The starting design was an antibody Fv directed at a Ner winged helix-turn-helix DNA-binding domain-containing protein from Deltaproteobacteria bacterium RIFOXYD12_FULL_56_24. All structures and binding outcomes described here were computed, and none was measured.

Target sequence: MDNQKPPQKPAERRAWIKYRLELAGYNFAKLSREHGLYRTAAKIALDKPYPRMERAIAEKIGVPPEVIWPERYQPVKQNSKRRRHKQ

Starting design: VH: QVQLQESGPGLVAPSQSLSITCTVSGFSLTSSDVNWVRQPPGKGLEWLGMIEDDGDTYYNSALKSRLSISKDNSKSQVFLKMNSLHTDDTARYYCARADPDGLDYWGQGTTLTVSS VL: DIVLTQSPASLSASVGETVTITCRASGNIRKFLAWYQQKQGKSPQLLVYSASNLADGVPSRFSGSGSGTQYSLKINSLQPEDFGSYYCQHLGSDKSTFGGGTKLEIK

The predicted pose of the binder on its target:
Amino acid sequence: MDNQKPPQKPAERRAWIKYRLELAGYNFAKLSREHGLYRTAAKIALDKPYPRMERAIAEKIGVPPEVIWPERYQPVKQNSKRRRHKQ
Amino acid sequence: QVQLQESGPGLVAPSQSLSITCTVSGFSLTSSDVNWVRQPPGKGLEWLGMIEDDGDTYYNSALKSRLSISKDNSKSQVFLKMNSLHTDDTARYYCARADPDGLDYWGQGTTLTVSS
Amino acid sequence: DIVLTQSPASLSASVGETVTITCRASGNIRKFLAWYQQKQGKSPQLLVYSASNLADGVPSRFSGSGSGTQYSLKINSLQPEDFGSYYCQHLGSDKSTFGGGTKLEIK
């Protein structure tokens, strides 16, 4: 496992993140509790977009979140949003 | 219909090892954590350790050198192993499911007696 | 490690009374505390999680409260089936700890 660049296959990336957190003296439960959340909250970011926990993980690892999860930070089209008009 | 059931040897001599199996049904070990708790006769509850959905383990600090928790997800089984038993390890041993902030389902427990 | 001190260790009360059991933590546990009831000869049952949330199926006469280092379980209008032992538990990041228990006896 290359500890300089995050792997992009899901299982390898999960293992890399866990390893890098351990090097920083953390695990997912400790990180979650430090933010006042349930023990498993930080693990949610491993499976789906969770910007708050992505930033928390990235900060401990020392790598920007867009480098860890590039697929989550790509530009998106703005024109598909439904307009609100219920007033 | 979440259920947990402990199975163990009942009686063990001092200095030997304990092995207890927790068999679960109605939920997956890949989506829930399981804790081990014991209760000596007439006394309170003592947390032993836990195994998380992804296999990470945590142990009671005073017992860590003697404890090992593992699981087989495909068999729906969690295992507790404790080495170097003494008579003070005589207790009822429980496994319990953790729903993140509490142990919401418990097995009936299995009694271990450590006696020469 | 967090130490939980329950008080009282035992108490007697009559059916219809209201009782309060306390759990004091040696450090701030941020409401990561659960309460359990154990009837004689049976496994513990979850009553309260996250300090104040009732578990499914638990009667509304039970309530939990507290923050920081001080937590309480209150049982309004005691029923005969409430006789037994009560335990608090801290669910920390790496470890968990139980309080020493409170035995509730019917007067």

Residues are numbered sequentially along each chain, not by an antibody scheme, and binder residues are marked heavy or light.

The Fv sat against a surface rich in arginine and lysine. In CDR-H2, heavy E52, D53, D54 and D56 together formed salt bridges with target R14, K18, R39 and K43. Target R39 also paired with heavy D33 and rested against heavy M50, while heavy D101 in CDR-H3 paired with target R33. Light F32 lay against target R33, G36 and L37, and the backbone of light L91, G92 and S93 supplied hydrogen bonds to target R33 and R39.

## Step 1: heavy D101→S

As a variant of the starting design, heavy D101→S was predicted to be a weaker binder. The aspartate had formed a salt bridge with target R33 and lain against target Y38, whereas the serine variant could not be placed reliably. Loss of the charge pair was a likely cause, since a hydroxyl cannot offset the charge of an arginine.

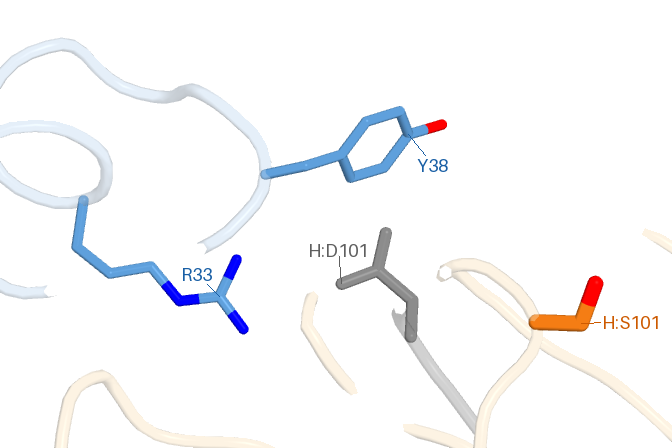
Heavy D101→S is laid onto the starting pose, with the old side chain in gray, the new one in orange, and target R33 and Y38 in blue. These views use one predicted model apiece and draw its polar contacts as dashes; only those that persist from model to model count as bonds in the text.

## Step 2: heavy D101→I

The modelled affinity of the heavy D101→I variant came out behind that of the starting design. Again, no dependable pose emerged. Isoleucine offers hydrophobic surface but, like serine, no charge to pair with target R33, which probably explained both results. The starting design remained the current lead.

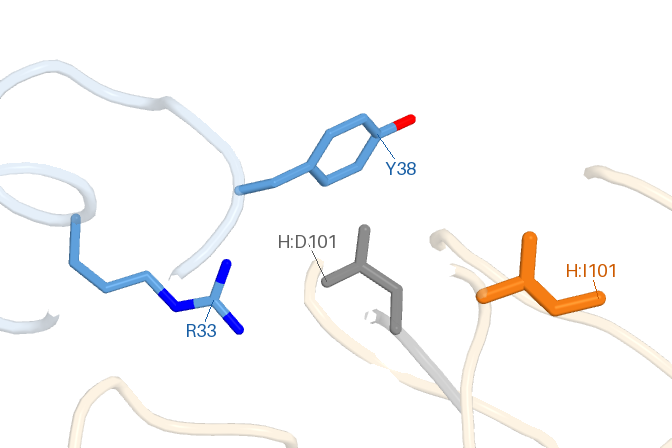
Heavy D101→I is laid onto the starting pose beside target R33 and Y38.

## Step 3: heavy D53→S + heavy P100→K

The heavy D53→S + heavy P100→K change seemed to help predicted binding. Heavy position 53 gave up its salt bridge with target K43 and kept no consistent contact. In CDR-H3, the proline had grazed target T40, and the lysine grazed target Y38 instead.

Elsewhere, heavy D33 gained a hydrogen bond to target Y38, heavy E52 settled against target T40, and heavy D54 against target K43, while light F32 lost contact with target L37. This suggested a closer seating of the heavy chain, though neither edit could be credited alone. Both were carried forward.

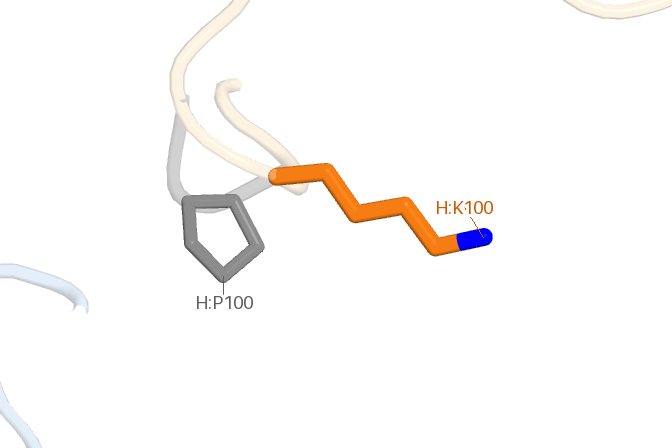
Heavy P100→K is shown with the old binder laid onto the new pose and no target residue near enough to draw.

## Step 4: heavy Y58→F

Versus the current lead, heavy Y58→F was predicted to bind better. The tyrosine, in CDR-H2, had made marginal contact with target N27, A29 and R39, and phenylalanine still brushed target N27 and R39. These contacts did not explain the gain, although removing the hydroxyl may have spared the cost of partly burying a polar group. The edit was kept.

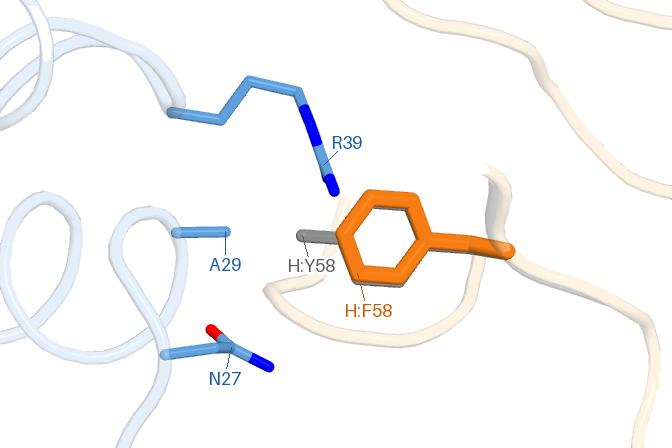
Heavy Y58→F is shown with target N27, A29 and R39.

## Step 5: heavy F58→W

Heavy F58→W, when placed in the current lead, appeared unfavorable to modelled binding. Tryptophan pressed more fully against target N27 but no longer reached target R39. The larger ring may have fitted less well beside that arginine, and phenylalanine was retained.

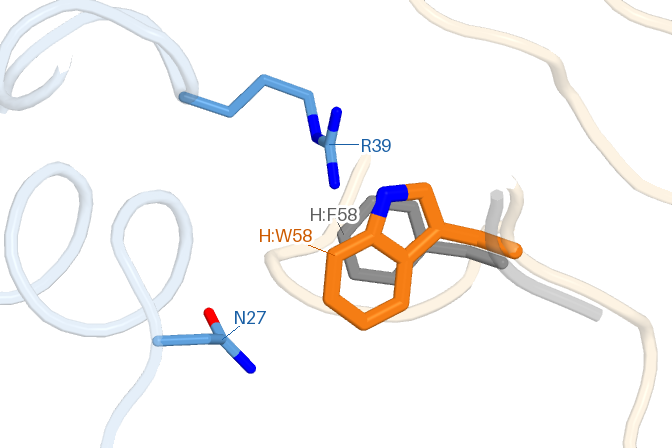
Heavy F58→W is shown with target N27 and R39.

## Step 6: heavy D101→S in the current lead

As a variant of the current lead, heavy D101→S was predicted to be a much weaker binder. The edit removed the carboxylate that paired with target R33, and the resulting pose was uncertain. The edits adopted since step 1 had apparently not made this salt bridge dispensable.

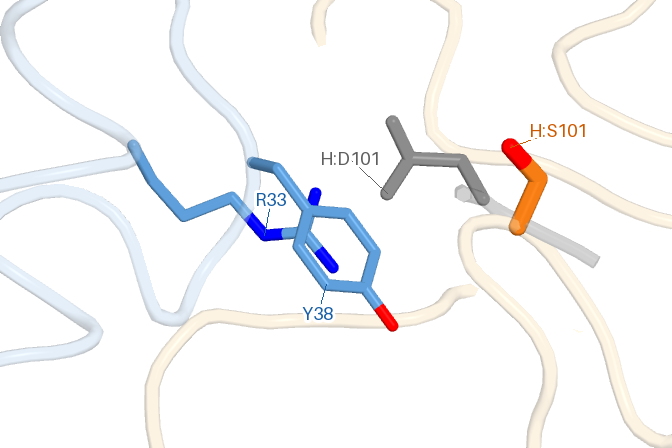
Heavy D101→S is shown with target R33 and Y38.

## Step 7: light G92→H

The computed affinity of the light G92→H variant came out far behind that of the current lead. The glycine backbone in CDR-L3 had hydrogen-bonded to target R39, whereas histidine only skimmed target R33. Target Y38 also changed partners, losing its hydrogen bond with heavy D33 while gaining one with the heavy K100 backbone and a contact with light F32. Adding a side chain probably disturbed a close backbone fit, and glycine was kept.

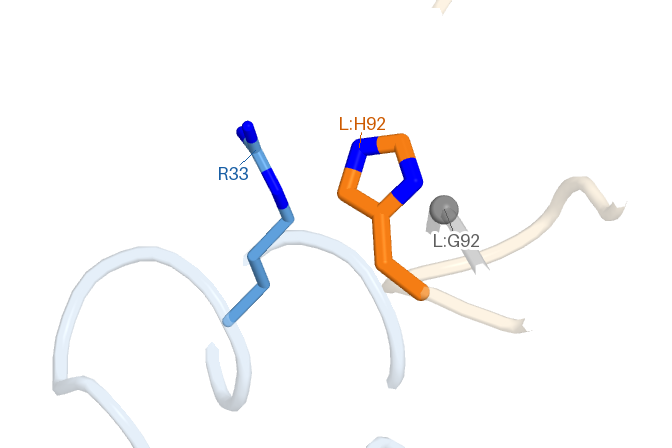
Light G92→H is shown with target R33.

## Step 8: heavy D54→G + light F32→V

The heavy D54→G + light F32→V change seemed to hurt predicted binding severely. Heavy D54 had formed salt bridges with target R14 and K43, and light F32 had covered target R33 and G36. The variant gave no reliable pose, so the lost charge, the lost ring or both could have been responsible. Neither edit was adopted.

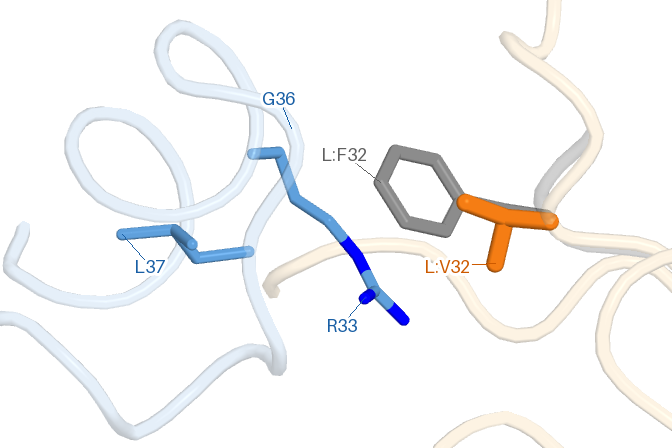
Light F32→V is laid onto the earlier pose beside target R33, G36 and L37.

## Step 9: heavy K100→G

Versus the current lead, heavy K100→G was predicted to bind far worse. Both residues made only glancing contact with target Y38, so the contacts offered no explanation. Glycine may have loosened CDR-H3 next to heavy D101.

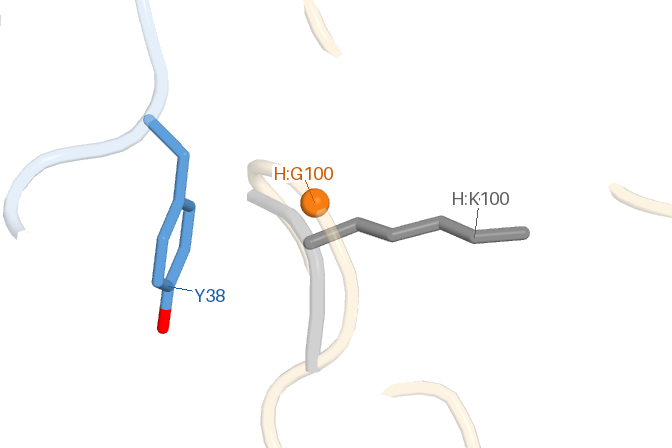
Heavy K100→G is shown with target Y38.

## Step 10: heavy K100→D

Heavy K100→D, when placed in the current lead, appeared strongly unfavorable to computed binding. The faint contact with target Y38 was again unchanged. Because glycine and aspartate both fared poorly, lysine may have supported the loop's shape or local charge balance, and it was retained. An extra acid was not automatically useful against this basic surface.

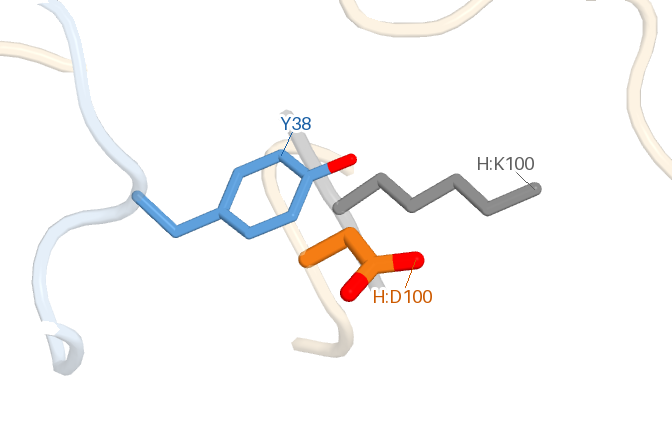
Heavy K100→D is shown with target Y38.

## Step 11: heavy F58→M

As a variant of the current lead, heavy F58→M was predicted to be a much weaker binder. Methionine lay against target R39 but gave up the ring's slight contact with target N27, and light D94 lost its hydrogen bond to that asparagine. Together with the tyrosine and tryptophan results, this suggested that the site suited a compact, nonpolar aromatic ring. Phenylalanine stayed.

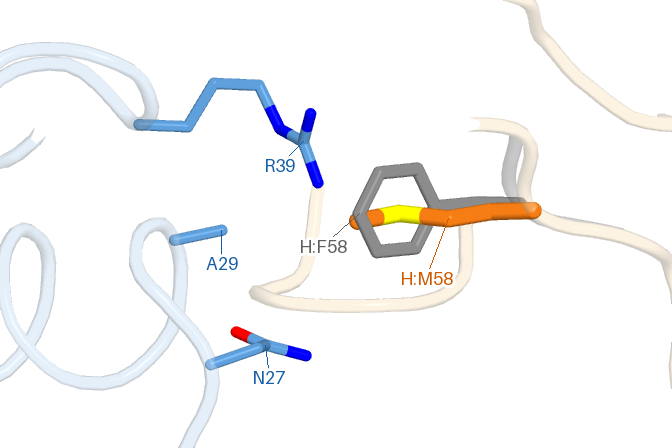
Heavy F58→M is shown with target N27, A29 and R39.

## Step 12: heavy D54→S

The modelled affinity of the heavy D54→S variant came out far behind that of the current lead. Serine hydrogen-bonded to target K43, replacing salt bridges to both target R14 and K43. A neutral hydroxyl apparently could not stand in for a carboxylate shared by two positive groups, so aspartate was kept.

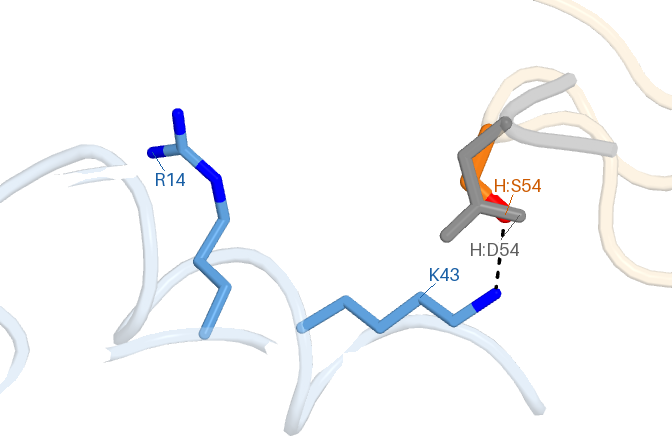
Heavy D54→S is shown with target R14 and K43.

## Step 13: light K95→E

The light K95→E change seemed to help predicted binding. Neither residue at this CDR-L3 position made lasting contact with the target, so direct contacts did not account for the gain. Reversing the charge may have improved longer-range attraction to the basic surface. This variant became the current lead.

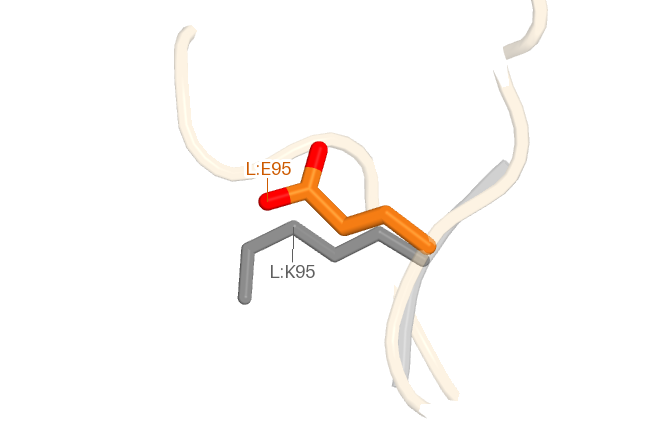
Light K95→E is shown with no target residue near enough to draw.

## Step 14: light F32→Q + light S93→F

Versus the current lead, light F32→Q + light S93→F was predicted to bind far worse. Light Q32 stayed against target R33 but lost target G36 and L37. Light F93 kept the backbone hydrogen bond to target R39 and the contact with target K30, while exchanging target A29 for R33. Light R30 also lost its hydrogen bond to the target E34 backbone. Reduced packing in CDR-L1 or added bulk in CDR-L3 could have been responsible, and both edits were dropped.

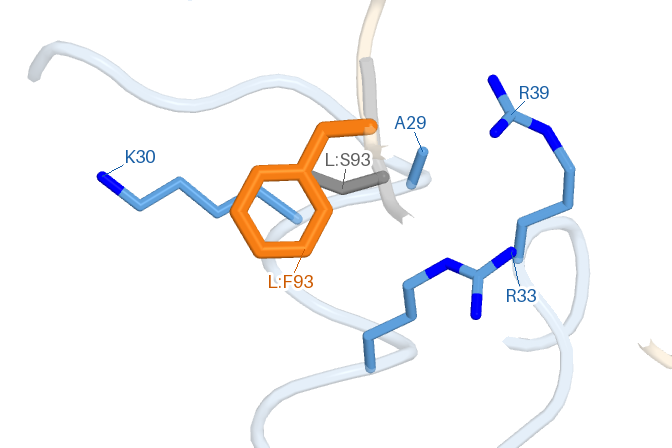
Light S93→F is shown with target A29, K30, R33 and R39.

## Step 15: heavy D101→W

Heavy D101→W, when placed in the current lead, appeared strongly unfavorable to modelled binding. Tryptophan rested on target L37 and Y38, but the salt bridge with target R33 was gone. So were the hydrogen bonds from light L91 to target R33 and from light R30 to target E34, along with the contact between heavy E52 and target T40. The new packing apparently could not repay these losses, and aspartate stayed.

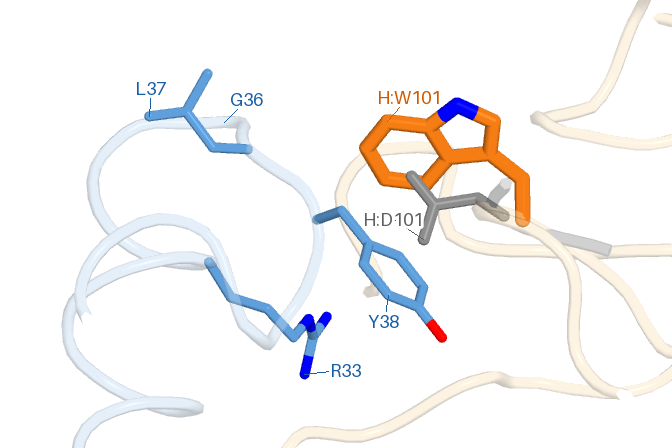
Heavy D101→W is shown with target R33, G36, L37 and Y38.

## Step 16: heavy E52→Q

As a variant of the current lead, heavy E52→Q was predicted to be a much weaker binder. Glutamate had formed salt bridges with target R39 and K43 and lain against target T40, whereas glutamine made only a hydrogen bond to target K43. The two side chains are nearly the same size, which pointed to charge as the cause. The edit was not kept.

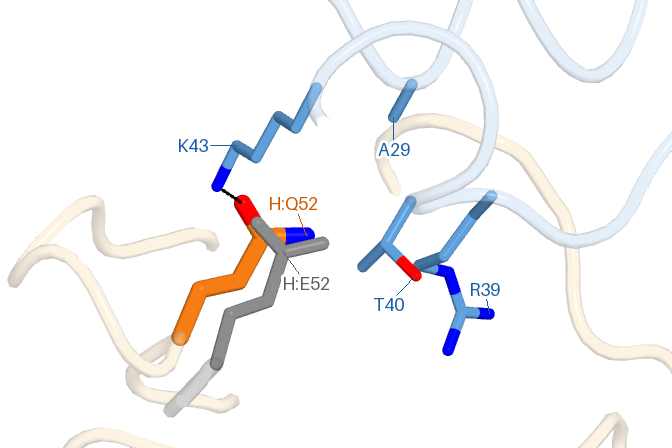
Heavy E52→Q is shown with target A29, R39, T40 and K43.

## Final design and target preferences

The best design overall carried heavy D53→S + heavy Y58→F + heavy P100→K + light K95→E. It was predicted to bind far better than the starting design, and its interface was modelled with confidence.

Final design: VH: QVQLQESGPGLVAPSQSLSITCTVSGFSLTSSDVNWVRQPPGKGLEWLGMIESDGDTFYNSALKSRLSISKDNSKSQVFLKMNSLHTDDTARYYCARADKDGLDYWGQGTTLTVSS VL: DIVLTQSPASLSASVGETVTITCRASGNIRKFLAWYQQKQGKSPQLLVYSASNLADGVPSRFSGSGSGTQYSLKINSLQPEDFGSYYCQHLGSDESTFGGGTKLEIK

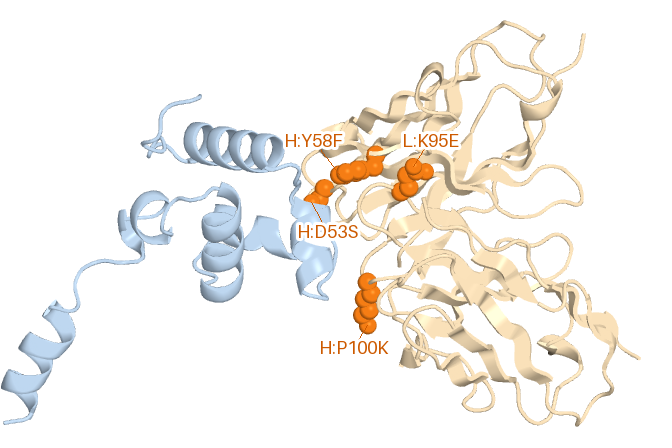
The final complex is shown with the target in pale blue, the binder in pale orange and the side chains that differ from the start as orange spheres.

The predictions favored carboxylates placed directly against the target's basic residues: heavy E52 at target R39 and K43, heavy D54 at target R14 and K43, and heavy D101 at target R33. Heavy D56 and light D94 formed further salt bridges, and heavy D33, heavy M50 and light R30 and L91 also made contact, but none of these was varied. Placement seemed to matter more than net charge, since the best design did without heavy D53 and carried lysine at heavy 100 alongside glutamate at light 95.

Around these charge pairs, the predictions favored phenylalanine at heavy 58 and glycine at light 92, whose backbone met target R39. They also supported keeping an aromatic ring at light 32 and a small residue at light 93, although those positions were changed only in paired edits. They argued against neutralizing heavy 52, 54 or 101, putting glycine or aspartate at heavy 100, using tryptophan or methionine at heavy 58, and adding bulk where the CDR-L3 backbone approached the target.